# Reshaping a minibinder against a Thermus DUF4145 protein

The starting design was a 67-residue minibinder that laid two helices across a mostly helical face of its target, a DUF4145 domain-containing protein from Thermus. Every structure and binding outcome here was computed by a model, and none was measured.

Target sequence: MLYPQTGEAPPPHPDMPPAIRELYEEARGVLPASPRASAALLRVALEGLLEEAGNEKGSLADRLKRAHEEGKLTTQTYKLAGVLRLGGNAAAHYELWKIDPSQGQEDREMILALFEFLNEVTEELIAKPKRLEEMEQKLSRKLREEGP

Starting binder: RRFFGPSPDEVLEYAALFRRVYERLEERFRRFPDPDERRFYREEAQAMVRSYRRYAREYERFLRRRR

On the binder's first helix, Tyr14, Leu17, Phe18, Val21 and Leu25 covered a largely nonpolar stretch of the target that included Val30, Ala33, Ala37, Ala40 and Leu41. Binder Arg24 and Arg28 paired with target glutamates nearby. From the second helix, binder Glu37 and Glu44 formed salt bridges with target Arg43 and Arg36, respectively.

Each design was made from the best one so far, called the parent, and compared with it. All replacements were in the binder.

## Val21→Leu

With Val21→Leu, the predicted interaction was severely undermined. The valine had rested against target Leu41, and with leucine the model could no longer place the binder reliably. Leucine is just as greasy but reaches farther, so the likely problem was a lack of room. The starting design remained the parent.

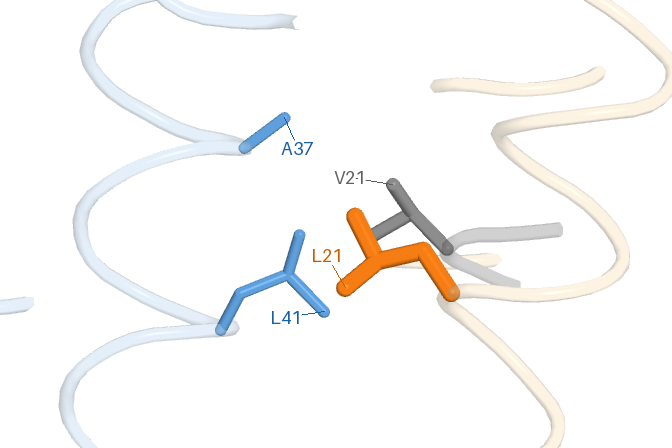
Val21→Leu laid onto the parent's pose, with the old side chain in gray, the new one in orange, and target Ala37 and Leu41 in blue. Each close-up shows one of several predicted models, with close polar atoms joined by dashes; the text follows the consensus of the predictions, so the two can differ.

## Phe18→Ile/Leu25→Ile

Phe18→Ile/Leu25→Ile seemed to hurt modelled binding badly. Binder Phe18 had covered target Ala33, Ser34 and Ala37, while binder Leu25 sat against target Ala40. The variant had no dependable docking position and was dropped. Isoleucine branches close to the backbone and may have covered these small residues poorly, though neither replacement was tested alone.

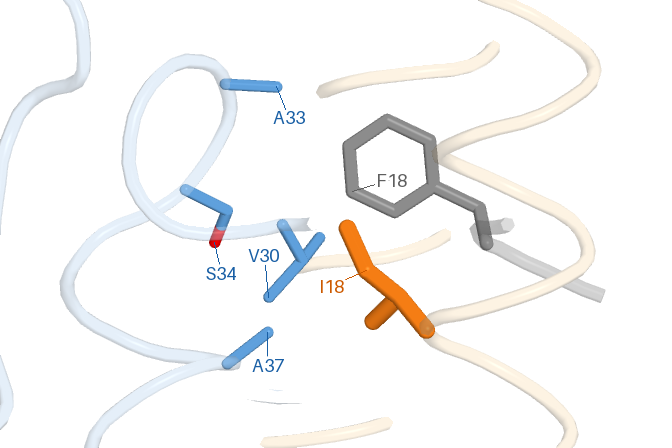
Phe18→Ile beside target Val30, Ala33, Ser34 and Ala37.

## Glu37→Asp/Phe40→Leu

Per the model, Glu37→Asp/Phe40→Leu probably lowered affinity a great deal. Binder Glu37 had formed a salt bridge with target Arg43 and a hydrogen bond to the backbone of target Leu60, despite the like charge of target Glu47 close by. Binder Phe40 had nestled against target Arg43, Tyr94 and Trp97.

No convincing complex emerged, and the parent stayed. Aspartate keeps the charge but shortens the reach, while leucine gives up a flat ring suited to lying against arginine. Either loss could have mattered.

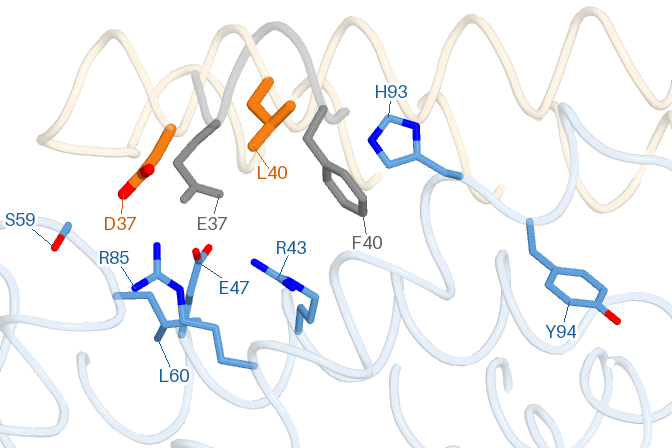
Glu37→Asp/Phe40→Leu with target residues including Arg43, Glu47, Leu60 and Tyr94.

## Arg28→Val

In the Arg28→Val mutant, predicted binding was greatly diminished. The arginine had lain against target Val44, hydrogen-bonded to its backbone, and formed salt bridges with target Glu47 and Glu51. With valine, the binder's placement became uncertain. A short nonpolar side chain presumably had nothing to offer that acidic patch, and it was not kept.

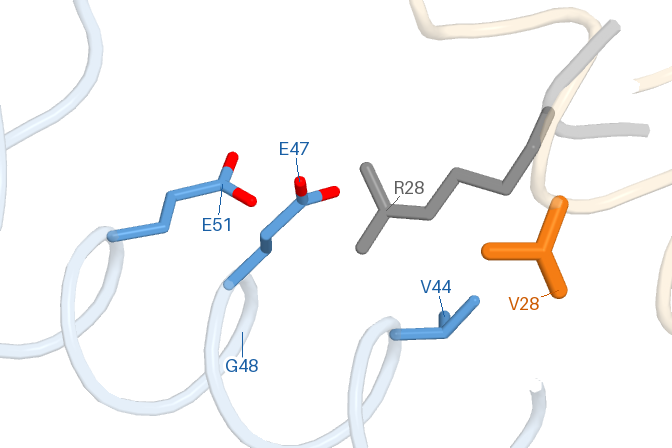
Arg28→Val near target Val44, Glu47, Gly48 and Glu51.

## Arg28→Trp

Due to Arg28→Trp, the computed interaction was much weaker. The model found no trustworthy arrangement to succeed the arginine's contacts with target Val44, Glu47 and Glu51. Size alone was apparently not enough: a broad, rigid ring is a poor substitute for a flexible chain with a polar tip. The parent was unchanged.

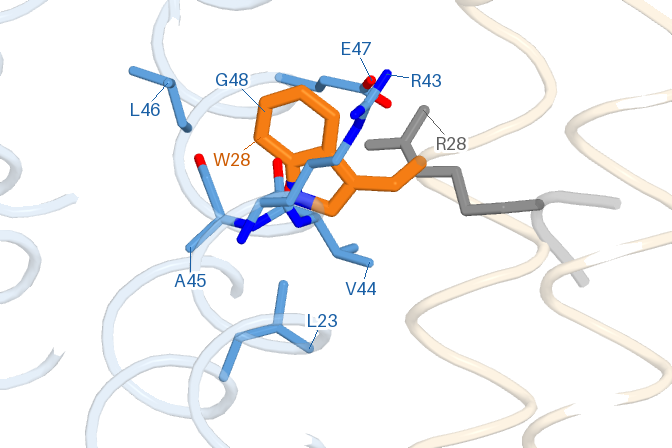
Arg28→Trp laid onto the parent's pose, near target Leu23, Arg43, Val44 and Glu47.

## Arg28→Lys/Glu43→Gln

Arg28→Lys/Glu43→Gln seemed roughly neutral for predicted binding. The lysine retained the contact with target Val44 and the salt bridges with target Glu47 and Glu51, but not the backbone hydrogen bond. At binder position 43, a salt bridge with target Lys98 gave way to a hydrogen bond with target Tyr94.

Both new side chains were flexible and polar, which may explain the tolerance, although opposing effects could also have cancelled. With no clear gain, neither was carried forward.

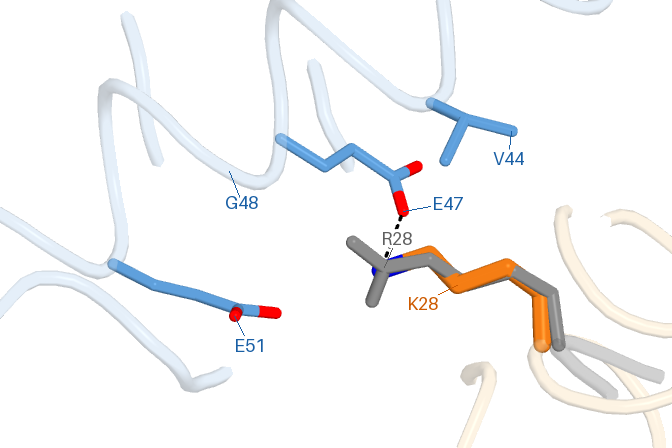
Arg28→Lys beside target Val44, Glu47, Gly48 and Glu51.

## Glu44→Ile

According to the model, Glu44→Ile probably cut affinity sharply. The glutamate had leaned on target Arg36 and formed a salt bridge with it. The variant could not be docked with any certainty and was set aside. Isoleucine has no way to pair with an arginine's charge, which plausibly accounted for the loss.

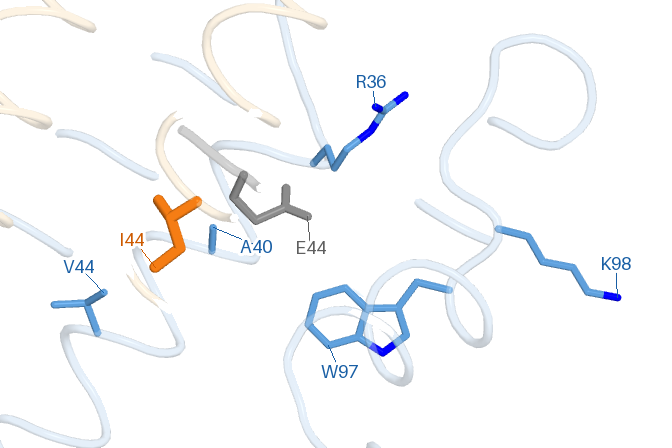
Glu44→Ile among target Arg36, Ala40, Val44, Trp97 and Lys98.

## Ala47→Gly

The Ala47→Gly mutant showed far poorer computed binding. The alanine had touched target Arg36, and without its methyl group the complex was poorly defined. Glycine also tends to loosen helices, so the cost may have come from lost contact, a less stable second helix, or both. Alanine stayed.

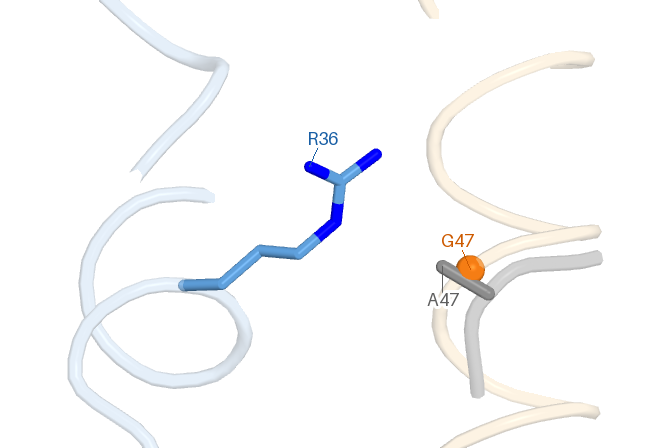
Ala47→Gly next to target Arg36.

## Glu44→Asn

With Glu44→Asn, the modelled interaction was heavily undermined. The parent's salt bridge to target Arg36 was no longer possible, and no reliable binding mode appeared. Asparagine is polar but shorter and uncharged, suggesting that this site needed glutamate's charge, its reach, or both. The design was discarded.

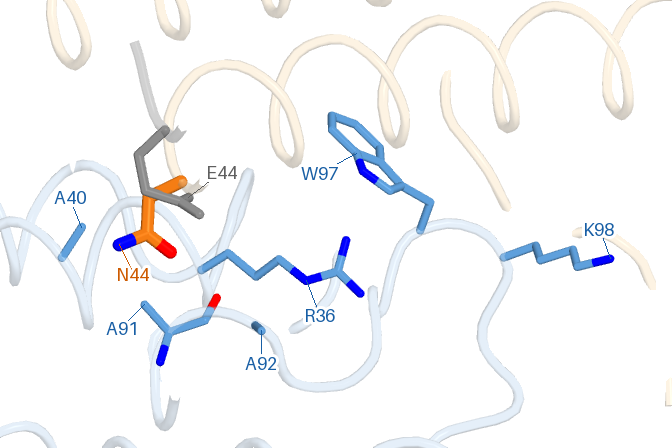
Glu44→Asn with target residues including Arg36, Ala40, Trp97 and Lys98.

## Glu13→Tyr

Glu13→Tyr seemed to help predicted binding. The glutamate had made no consistent contact with the target, whereas the tyrosine just grazed target Gly29. A ring can cover the backbone that a glycine leaves exposed, but so light a touch does not fully explain the gain. This design became the parent.

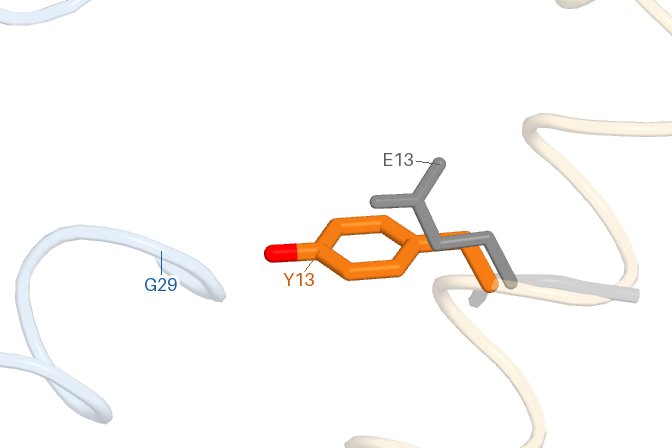
Glu13→Tyr next to target Gly29.

## Phe40→Leu

Per the model, Phe40→Leu probably reduced affinity steeply. In this parent the phenylalanine lay against target Arg43, and leucine left the binder without a credible position. The replacement was therefore damaging even with binder Glu37 intact, perhaps because a branched side chain could not match the ring's flat face. Phenylalanine was retained.

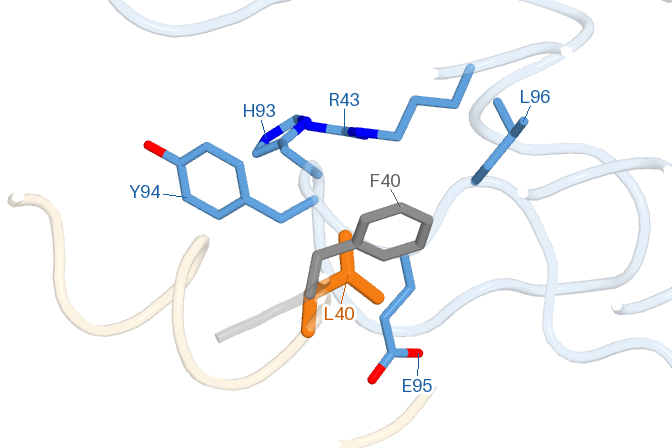
Phe40→Leu near target Arg43, His93, Tyr94, Glu95 and Leu96.

## Val21→Ala

In the Val21→Ala mutant, predicted binding was enhanced. Valine had contacted target Ala37 and Leu41, and alanine kept only Leu41. Elsewhere, however, binder Leu17 gained contact with target Gly29, and binder Tyr41 gained a hydrogen bond to target Arg43.

Together with the leucine result, this suggested a tight spot where a smaller side chain let the helices settle more snugly. Ala21 joined Tyr13 in the new parent.

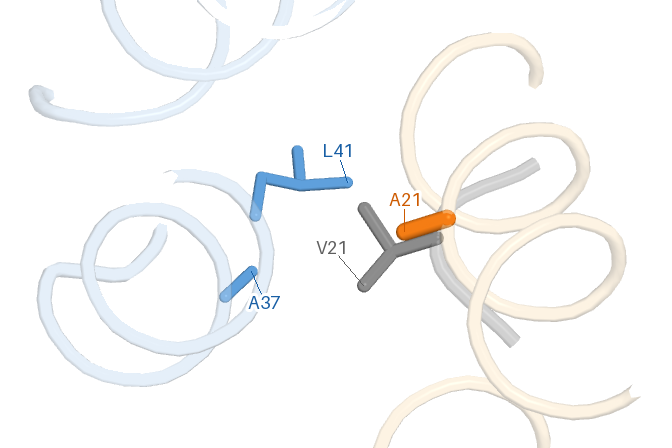
Val21→Ala facing target Ala37 and Leu41.

## Leu25→Tyr/Phe40→Lys

Due to Leu25→Tyr/Phe40→Lys, the computed interaction was drastically weakened. Binder Leu25 had met target Ala40, while binder Phe40 in this parent touched target Arg43, Tyr94, Trp97 and Lys98. The model could not settle on a complex, and the parent stood.

Tyrosine may have been too bulky, and lysine would have brought positive charge toward an already positive patch. The two effects could not be separated.

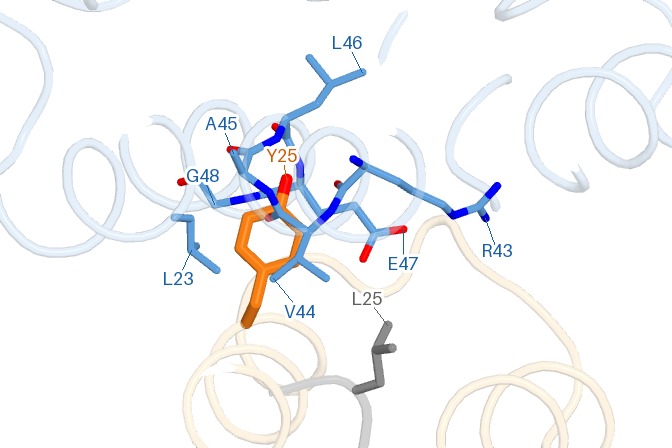
Leu25→Tyr laid onto the parent's pose, near target Leu23, Arg43, Val44 and Glu47.

## Arg20→His

Arg20→His seemed to hurt modelled binding. The arginine had formed salt bridges with target Glu22 and Glu26, but histidine only brushed Glu26. Binder Tyr41 also lost its packing against target Arg43. Shorter and mostly uncharged at neutral pH, histidine was probably a poorer partner for these acids, and it was not adopted.

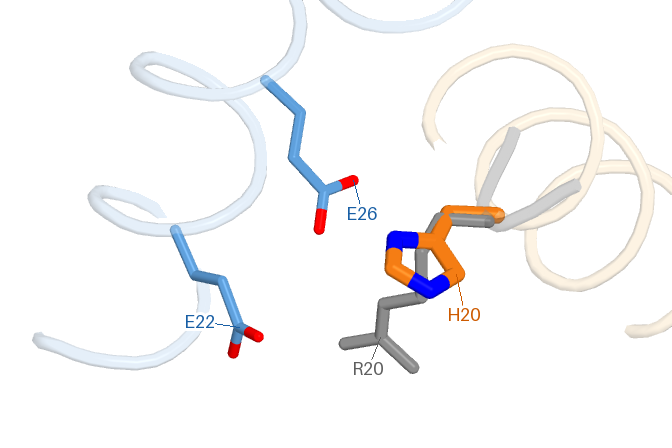
Arg20→His opposite target Glu22 and Glu26.

## Phe40→Tyr/Tyr55→Ala

By the model's estimate, Phe40→Tyr/Tyr55→Ala probably lowered affinity by a wide margin. Binder Phe40 had sat among target Arg43, Tyr94, Trp97 and Lys98, while binder Tyr55 made only glancing contact with target Ala33. The variant's docking was unresolved, and it was dropped. The added hydroxyl may have fitted poorly, or the ring at position 55 may have supported the binder's own fold.

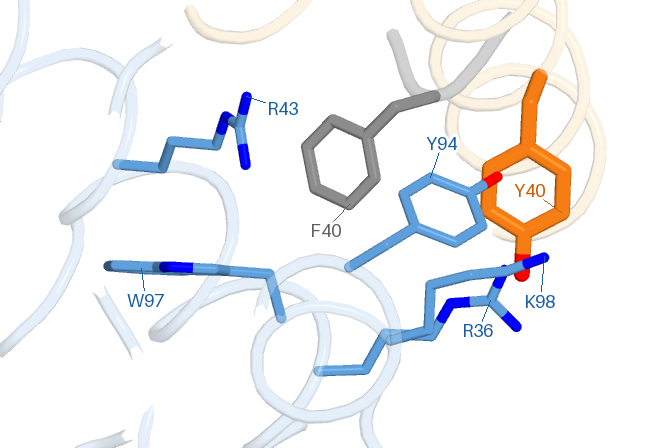
Phe40→Tyr laid onto the parent's pose, among target Arg36, Arg43, Tyr94, Trp97 and Lys98.

## Phe32→Ile/Glu44→Leu

For the Phe32→Ile/Glu44→Leu mutant, expected binding fell dramatically. Phe32, in the binder's loop, had rested on target Glu47. Binder Glu44 had touched target Arg36 and Ala40 while pairing with the arginine's charge. No well-defined complex remained, so the parent was kept. Losing that salt bridge would fit the earlier results at position 44, though the loop replacement may have contributed.

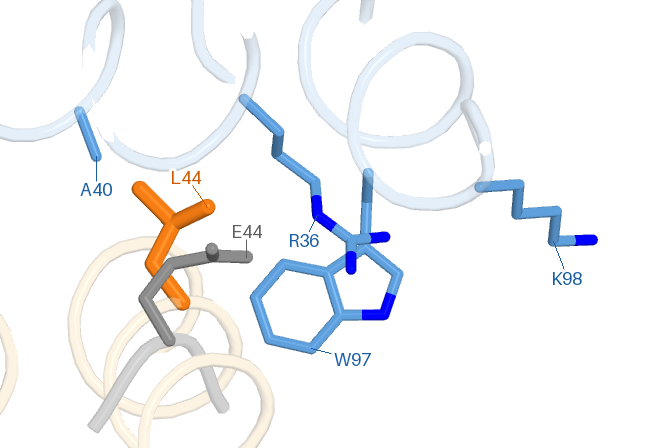
Glu44→Leu beside target Arg36, Ala40, Trp97 and Lys98.

## Arg28→Gln/Phe32→Ser

With Arg28→Gln/Phe32→Ser, the predicted interaction was reinforced. Glutamine stayed against target Val44 and exchanged the salt bridges with target Glu47 and Glu51 for a hydrogen bond to Glu47. Serine gave up the phenylalanine's contact with target Glu47 and found no lasting partner. Binder Phe40 also lost touch with target Trp97 and Lys98, and binder Tyr41 lost its hydrogen bond to target Arg43.

These changes, mostly losses, do not explain the gain, and neither replacement can take the credit alone. Glutamine does share a flexible stem and polar tip with arginine and lysine, which may have mattered more than charge. Both replacements were kept.

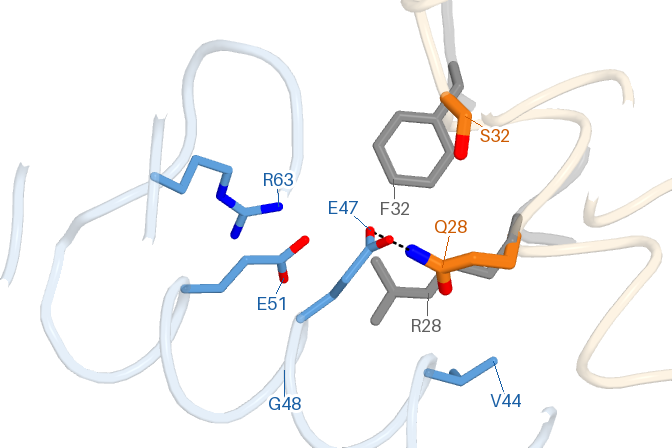
Arg28→Gln/Phe32→Ser with target Val44, Glu47, Gly48, Glu51 and Arg63.

## Glu13→Tyr/Val21→Ala/Arg28→Gln/Phe32→Ser

The best design overall carried these four replacements. It was predicted to bind far better than the start, with a confidently modelled interface in which binder Glu10 and Tyr13 lay against target Tyr3.

Final binder: RRFFGPSPDEVLYYAALFRRAYERLEEQFRRSPDPDERRFYREEAQAMVRSYRRYAREYERFLRRRR

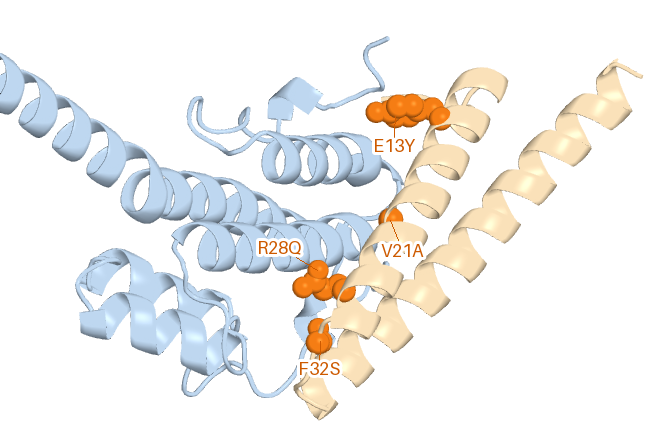
The whole final complex, with the target in pale blue, the binder in pale orange, and side chains that differ from the start as orange spheres.

## What this target wants from a binder

The predictions favor a close-fitting nonpolar center, with binder Tyr14, Leu17, Phe18 and Leu25 covering the target surface around Val30, Ala33, Ala37 and Ala40. They prefer a small alanine at binder position 21, facing target Leu41, and tyrosine over glutamate at position 13 on the rim.

Around that center, they favor complementary polar groups: binder Arg20 and Arg24 toward target Glu22 and Glu26, binder Glu44 toward target Arg36, and binder Glu37 toward target Arg43, which the rings of binder Phe40 and Tyr41 also contact. Binder position 28 appears to need a flexible polar side chain that can lie along target Val44 and reach Glu47. Glutamine did best there, in combination with serine at binder position 32.

The predictions argue against extra bulk at binder position 21, histidine at 20, valine or tryptophan at 28, and glycine at 47. Every design that gave up binder Phe40 or Glu44 was predicted to bind far worse, so those are the first residues to preserve.